The target is a MoaB/Mog domain-containing protein from a Chloroflexota bacterium.

Target sequence: MEERRVPSDRYLIEDILRRWCDEEDVDFILTIGGTFPAPGHSGEQITPEATAAVLERAMPSLPEAMRAYAVEEAPDALLDRGVAGIRARTLLINLPGPEPLARMFAEAIADLIVPILARLQPDRLAVAPAIADESSTFLPEKPKATGLNADEFAAFLAGRRGA

Starting binder sequence: MKLTKKEAERFLRFGKRLAEAVEENGFKIKVLRQENDEEAEPFVKVLIFAVENFEGFEDQFDEDEEYTMEEVLEKAEEIAKKLEE

The predicted pose of the binder on its target:
Amino acid sequence: MEERRVPSDRYLIEDILRRWCDEEDVDFILTIGGTFPAPGHSGEQITPEATAAVLERAMPSLPEAMRAYAVEEAPDALLDRGVAGIRARTLLINLPGPEPLARMFAEAIADLIVPILARLQPDRLAVAPAIADESSTFLPEKPKATGLNADEFAAFLAGRRGA
Amino acid sequence: MKLTKKEAERFLRFGKRLAEAVEENGFKIKVLRQENDEEAEPFVKVLIFAVENFEGFEDQFDEDEEYTMEEVLEKAEEIAKKLEE
């Protein structure tokens, strides 16, 4: 897993995200930081706008679930403006910069990552037989025949230790 | 900022899911981070380490204690060393 650091520069962020999606076969992009409120004329906190500009398909339920999960412990979750979605075969998710929020947002969607990526890359799993004996471990506690519900997932994670 | 045992274990489970994506499924993951966000640095370090070295971290934290992200990283490194033995 590789990291790149960038300034709050919308065009640079867009260019990197497009290149990673279109040219470098990146399956999953996490962005961290730049998602909070700022004056509308400011170049700060521009990550949601840069991300939205490159998305081909929005997935608004992901950031909604992340905020809903975190707000119980951190009301500042409501300030997050992050987005999530798909470009080409790449999943992109914005995380906020403050550590408590970034961590809680990540927790909220942790078990969704592999299922989403598998839907975007169906042939990937078929060509990795040494790993493929049971990807059920990415849904071990809550496998359902229907699609994943982010709110159920967040509630499941919060309650798992009691079960 | 400090974490309870519950918070530390939940975060390390996210690292486990990403490690599974990379190692078991061959997915390529990249992180794009704002260079001026010093609050994110410990989170990103723990995340990258967990993805590269992950094993379960249950029972590694004391409920009477709180931990910084640096301390969470130290425990993750200790667990990884034990698994290499």

All structures and binding outcomes described here came from computation, and none was measured.

## Mutant 1: Arg33→Leu

Arg33→Leu, in the binder's strand, was predicted to be tolerated. Arginine had formed a salt bridge with target Glu3, but lay near the like-charged Arg5. Leucine rested against target Arg5 and Ile32 and kept the backbone hydrogen bonds to Arg4 and Val6, so the losses and gains may have cancelled. The starting design remained the reference, the best so far.

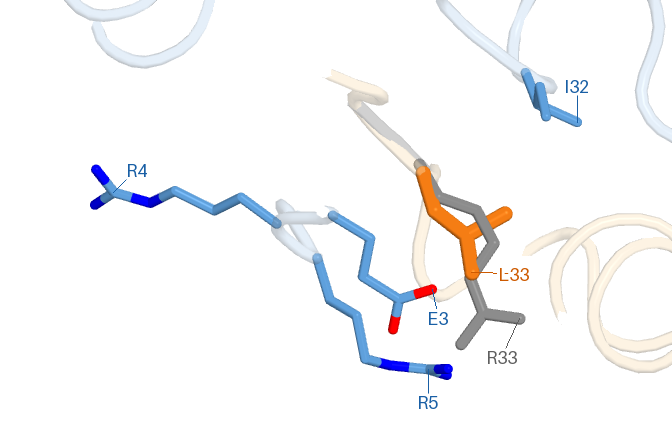
Arg33→Leu beside target Glu3, Arg4, Arg5 and Ile32, with the old side chain gray, the new one orange and target residues blue. In every panel, a dashed line is a polar contact in that particular model; the text counts only contacts that most of the models share.

## Mutant 2: Glu39→Gly

In the binder's second helix, Glu39→Gly was expected neither to help nor to hurt, and was not kept. Glutamate had only grazed the target's Gly97–Glu99 loop, and glycine just brushed Glu99, so there was probably little to lose. Binder Gln34 also traded its hydrogen bond to target Thr47 for one to the Ser8 backbone.

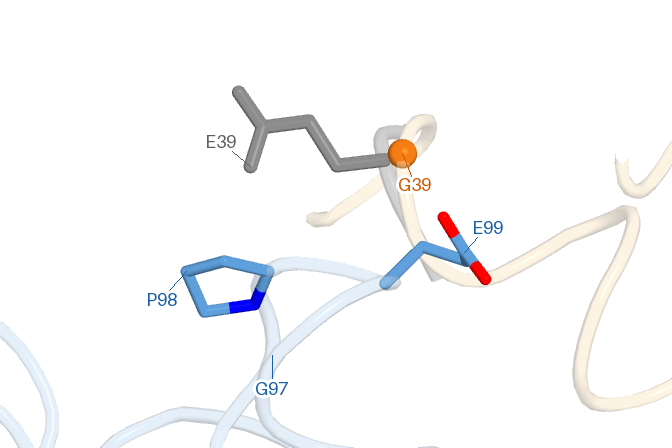
Glu39→Gly near target Gly97, Pro98 and Glu99.

## Mutant 3: Lys30→His

The strand change Lys30→His was predicted to be tolerated, leaving the reference as it was. Lysine had lain against target Glu2, Trp20 and Val26, with salt bridges to Glu2 and Glu24. Histidine kept the packing and backbone pairing, and its hydrogen bonds to Glu2 and Trp20 may have made up for the lost bridges.

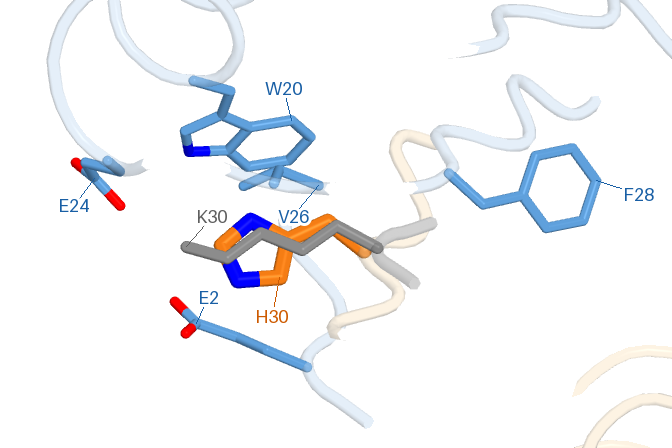
Lys30→His with target Glu2, Trp20, Glu24, Val26 and Phe28.

## Mutant 4: Glu41→Lys

Glu41→Lys reversed a charge in the second helix and was predicted to be neutral. Glutamate's salt bridge to target Arg5 disappeared, and lysine found no lasting partner. The bridge presumably contributed little, as is common for surface ion pairs that compete with water. The change was not adopted.

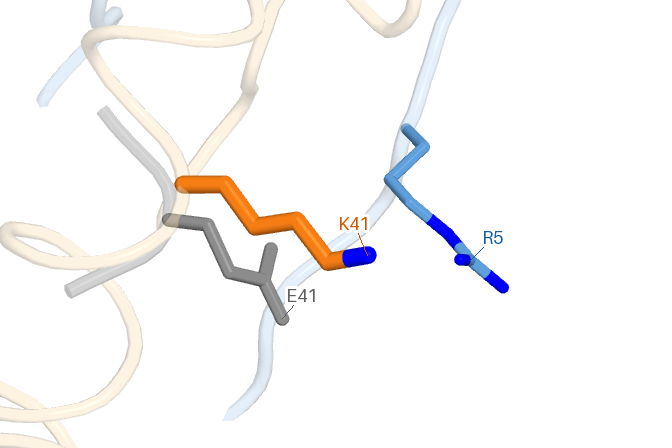
Glu41→Lys near target Arg5.

## Mutant 5: Lys30→Trp

Back on the strand, Lys30→Trp was expected to make no real difference, and the reference stood. The indole lay against target Glu2, Trp20, Glu24 and Val26, giving up lysine's salt bridges while the backbone stayed bonded to Phe28 and Leu30. Together with the histidine mutant, this suggested that packing could substitute for charge here.

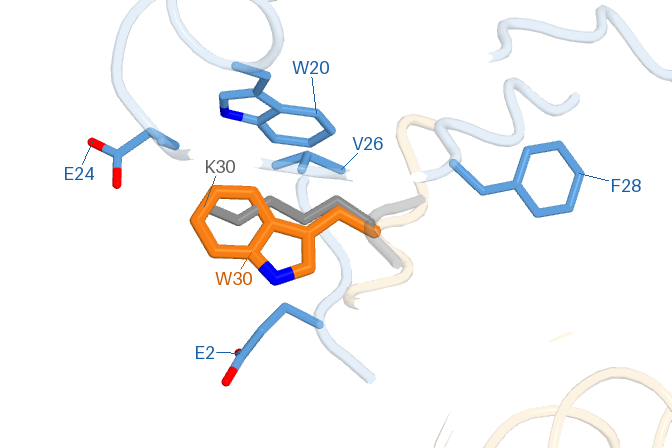
Lys30→Trp among target Glu2, Trp20, Glu24, Val26 and Phe28.

## Mutant 6: Phe27→Arg

Phe27→Arg, in the loop before the binder's strand, was predicted to be tolerated and was not retained. Phenylalanine had touched target Asp27, Leu117, Gln121, Arg124 and Leu125. Arginine lost Leu125 but added a salt bridge to Asp27 and hydrogen bonds to the Leu117 and Gln121 backbone. Its closeness to the positive Arg124 may have offset those gains.

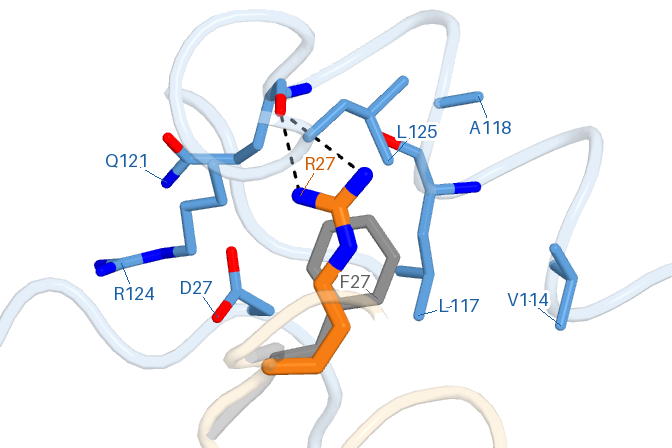
Phe27→Arg with target Asp27, Leu117, Gln121, Arg124 and Leu125.

## Mutant 7: Pro42→Val

In the second helix, Pro42→Val was predicted to be advantageous, and this mutant became the reference. Neither residue made a persistent contact with the target, so the effect was probably indirect: valine restores the backbone NH that proline lacks and may have let the helix settle. Binder Leu32 gained contact with target Ile13, and binder Ala40 with target Ile32. Meanwhile binder Val31 lost contact with target Glu3 and Ile32, and the Glu41 salt bridge opened.

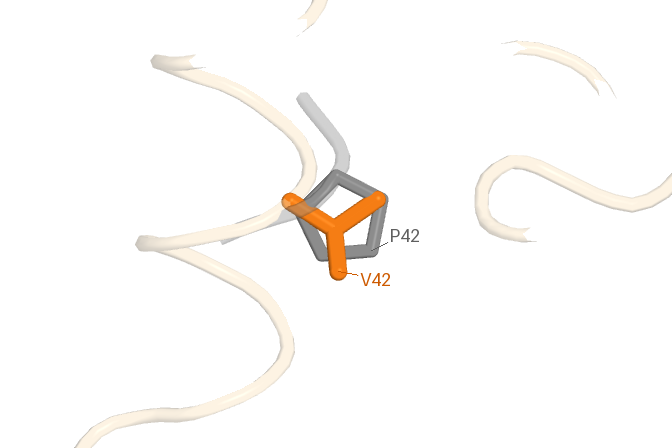
Pro42→Val, with no target residue close enough to be drawn.

## Mutant 8: Phe14→Lys

Phe14→Lys, in the binder's first helix, was expected to leave binding much as it was. The ring had occupied a nonpolar patch formed by target Leu30, Ala106 and Ala110. Lysine ran along Glu107 and Ala110 to a salt bridge with Asp111, while binder Phe43 picked up Ala106, plausibly compensating for the missing ring. The reference kept phenylalanine.

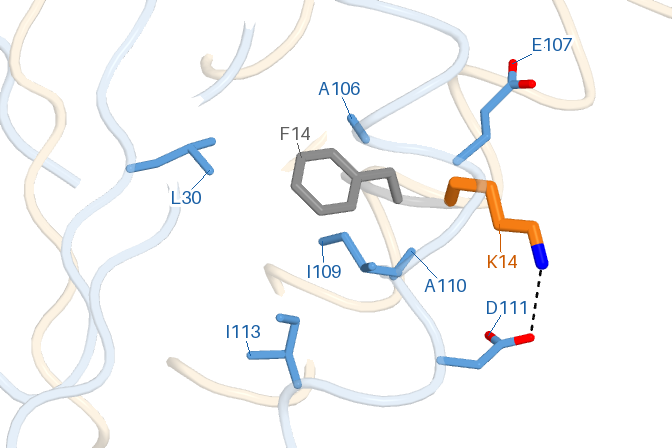
Phe14→Lys near target Leu30, Ala106, Glu107, Ala110 and Asp111.

## Mutant 9: Gln34→Thr

At the end of the binder's strand, Gln34→Thr was predicted to be damaging and was discarded. Glutamine had stretched past target Gly33 and Gly34 to hydrogen-bond with Thr47. The shorter threonine bonded to the glycines' backbone instead, and binder Leu32 lost contact with target Arg4, Ile13 and Thr31. Because Glu39→Gly had shed the Thr47 bond without penalty, the loosened packing seemed the likelier cause.

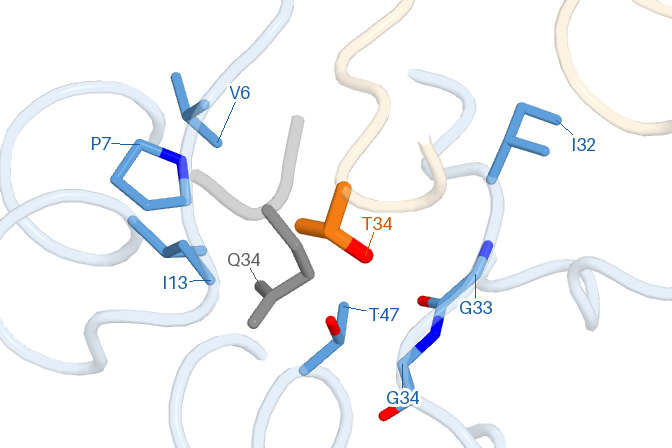
Gln34→Thr with target Ile32, Gly33, Gly34 and Thr47.

## Mutant 10: Ala40→Ile

Ala40→Ile, in the second helix, was predicted to be tolerated but did not displace the reference. Isoleucine kept alanine's contact with target Ile32 and extended to Gly97. Elsewhere, binder Val31 regained target Glu3 and Ile32, while binder Leu32 lost target Ile13 and Gln34 lost its Thr47 bond. The added bulk seemed merely to redistribute the contacts.

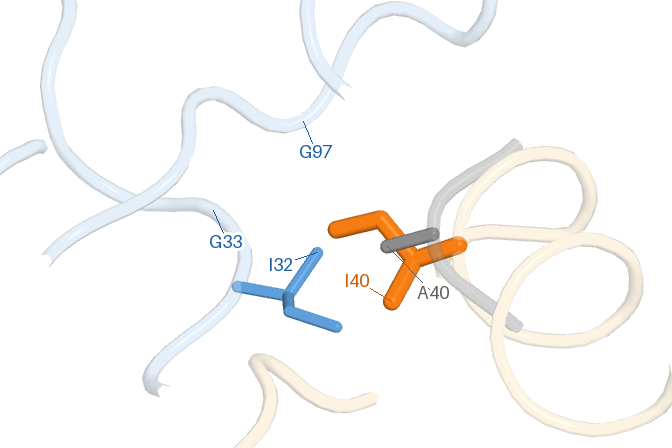
Ala40→Ile beside target Ile32, Gly33 and Gly97.

## Mutant 11: Val31→Ile

In mid-strand, Val31→Ile was expected to be neutral, and valine stayed. Isoleucine preserved the contact with target Met1 and the backbone bonds to Glu2 and Arg4. It also reached Glu3, though binder Leu47 lost touch with target Met1. Both side chains are β-branched and suit a strand, which probably made the exchange easy.

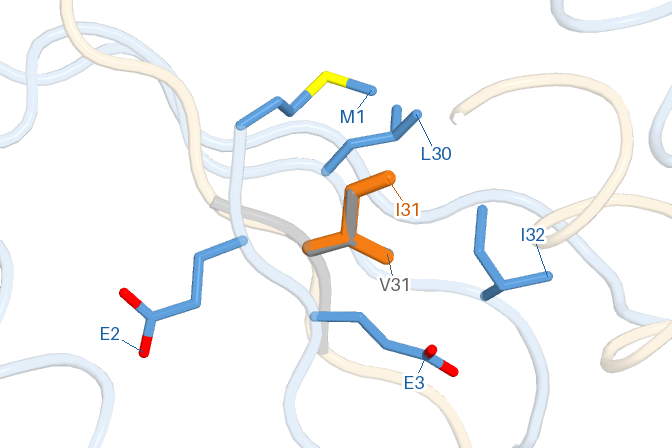
Val31→Ile with target Met1, Glu2, Glu3, Leu30 and Ile32.

## Mutant 12: Arg17→Asn

The first-helix change Arg17→Asn was expected to hurt and was dropped. Arginine had lain across target Ala110 and formed a salt bridge with Asp111. Asparagine hydrogen-bonded to Asp111 and the Ala110 backbone, but a short, neutral amide apparently could not replace the charge and the long aliphatic stem. Asparagine is also a poorer helix former.

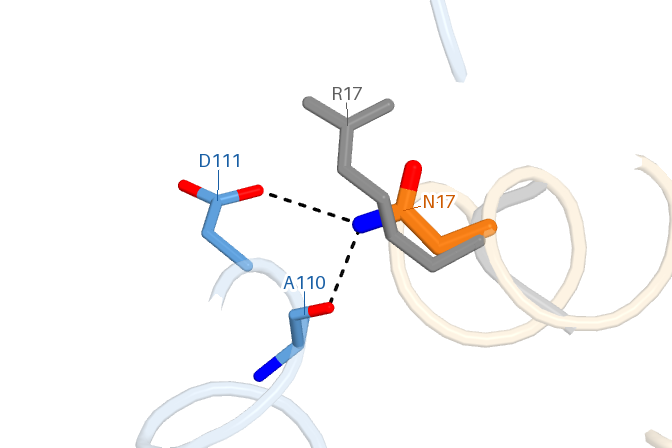
Arg17→Asn near target Ala110 and Asp111, with the old binder laid onto the new pose.

## Mutant 13: Val31→His

Val31→His, again on the strand, was predicted to be damaging, so the reference was unchanged. Histidine kept valine's backbone pairing and contact with target Met1, adding Glu3, Leu30, Ile32 and a hydrogen bond to the Glu2 backbone. However, neighbouring binder Leu32 lost target Arg4, Ile13 and Leu17. Unlike isoleucine, the polar ring may have suited this largely nonpolar site poorly and unseated its neighbour.

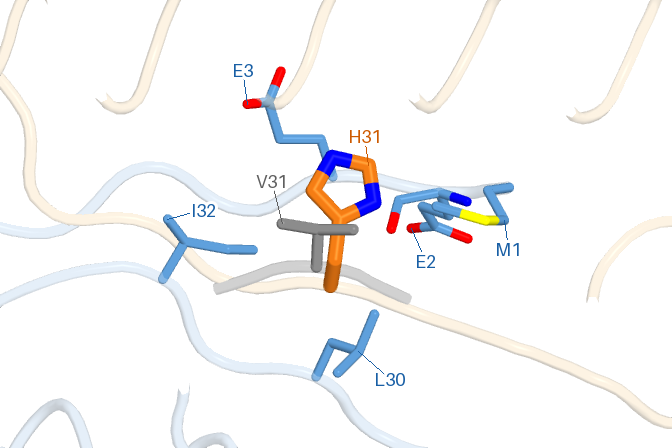
Val31→His among target Met1, Glu2, Glu3, Leu30 and Ile32.

## Mutant 14: Phe11→Tyr

Adding a hydroxyl in the first helix, Phe11→Tyr, was expected to hurt. Both rings leaned against target Arg103, and the contacts did not explain the difference. One possibility was that the hydroxyl lost water without finding a hydrogen-bond partner. Phenylalanine was retained.

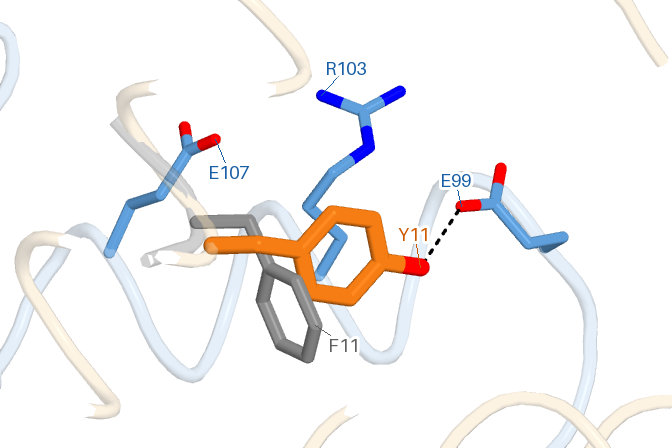
Phe11→Tyr near target Glu99, Arg103 and Glu107.

## Mutant 15: Arg33→Phe

On the strand, Arg33→Phe was predicted to be tolerated and was not carried forward. The salt bridge to target Glu3 and the repulsion from Arg5 both vanished, and the ring spread over Glu3, Arg4, Arg5 and Ile32. As with leucine, the backbone bonds to Arg4 and Val6 survived, suggesting that they mattered more than the side chain.

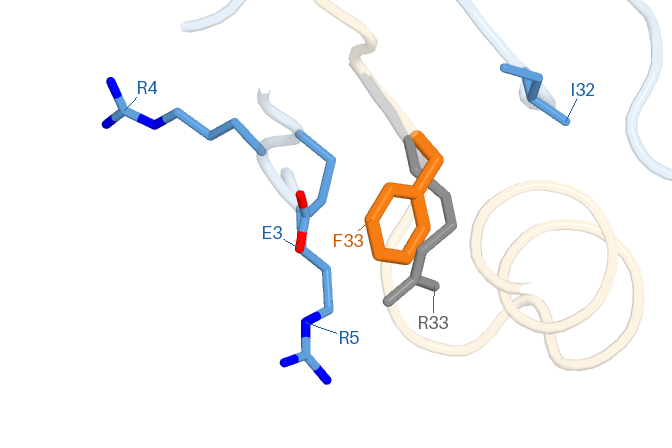
Arg33→Phe with target Glu3, Arg4, Arg5 and Ile32.

## Mutant 16: Met1→Ala

At the binder's N-terminus, Met1→Ala was predicted to be advantageous, and the mutant became the reference. Methionine had rested on target Pro100, whereas alanine only skimmed Glu99. The contacts offered no clear reason for the gain, though pinning down a long, flexible terminal side chain may have cost more than it returned.

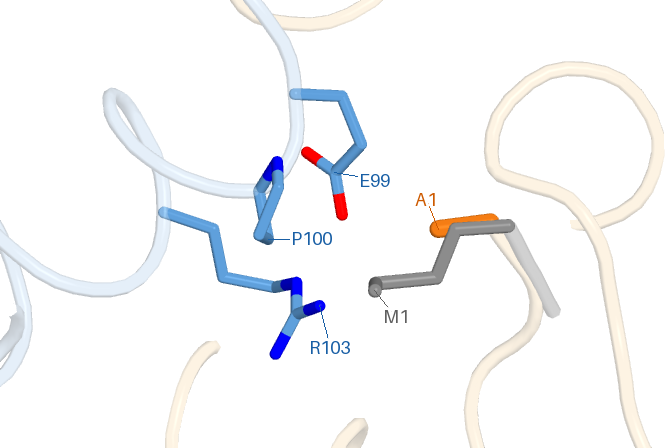
Met1→Ala near target Glu99, Pro100 and Arg103.

## The resulting design

The best design carried Met1→Ala + Pro42→Val. It was predicted to bind far better than the starting design, with a confidently modelled interface.

Final binder sequence: AKLTKKEAERFLRFGKRLAEAVEENGFKIKVLRQENDEEAEVFVKVLIFAVENFEGFEDQFDEDEEYTMEEVLEKAEEIAKKLEE

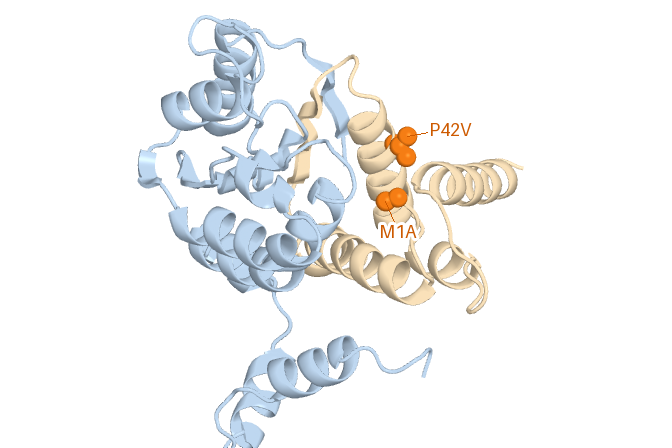
The whole final complex, with the target pale blue, the binder pale orange and the side chains that differ from the start as orange spheres.

## What the target wants

The predictions favored a binder strand, residues 28–35, paired through its backbone with target Glu2–Val6 on one side and Asp27–Ile32 on the other. At its centre, binder Leu32 sat against target Ile13, Ile16, Leu17 and Trp20. It was never changed itself, but both damaging strand changes loosened its packing. Position 31 suited a β-branched, nonpolar residue rather than histidine, and position 34 suited glutamine over threonine.

On the first helix, the predictions favored phenylalanine over tyrosine at 11, against target Arg103, and a long, positive side chain at 17, facing Asp111. Nonpolar binder residues that were never varied completed the interface: Leu18 against target Phe28 and Ile113, Phe43 against Ile32 and Leu95, and Leu47, Ile48 and Val51 around target Met1.

Binder positions 14, 27, 30, 33, 39, 40 and 41 accepted the replacements tried, and new salt bridges or extra contacts there brought no predicted gain. The improvements came instead from residues with little or no target contact, with the predictions favoring valine over proline within the second helix and alanine over methionine at the N-terminus.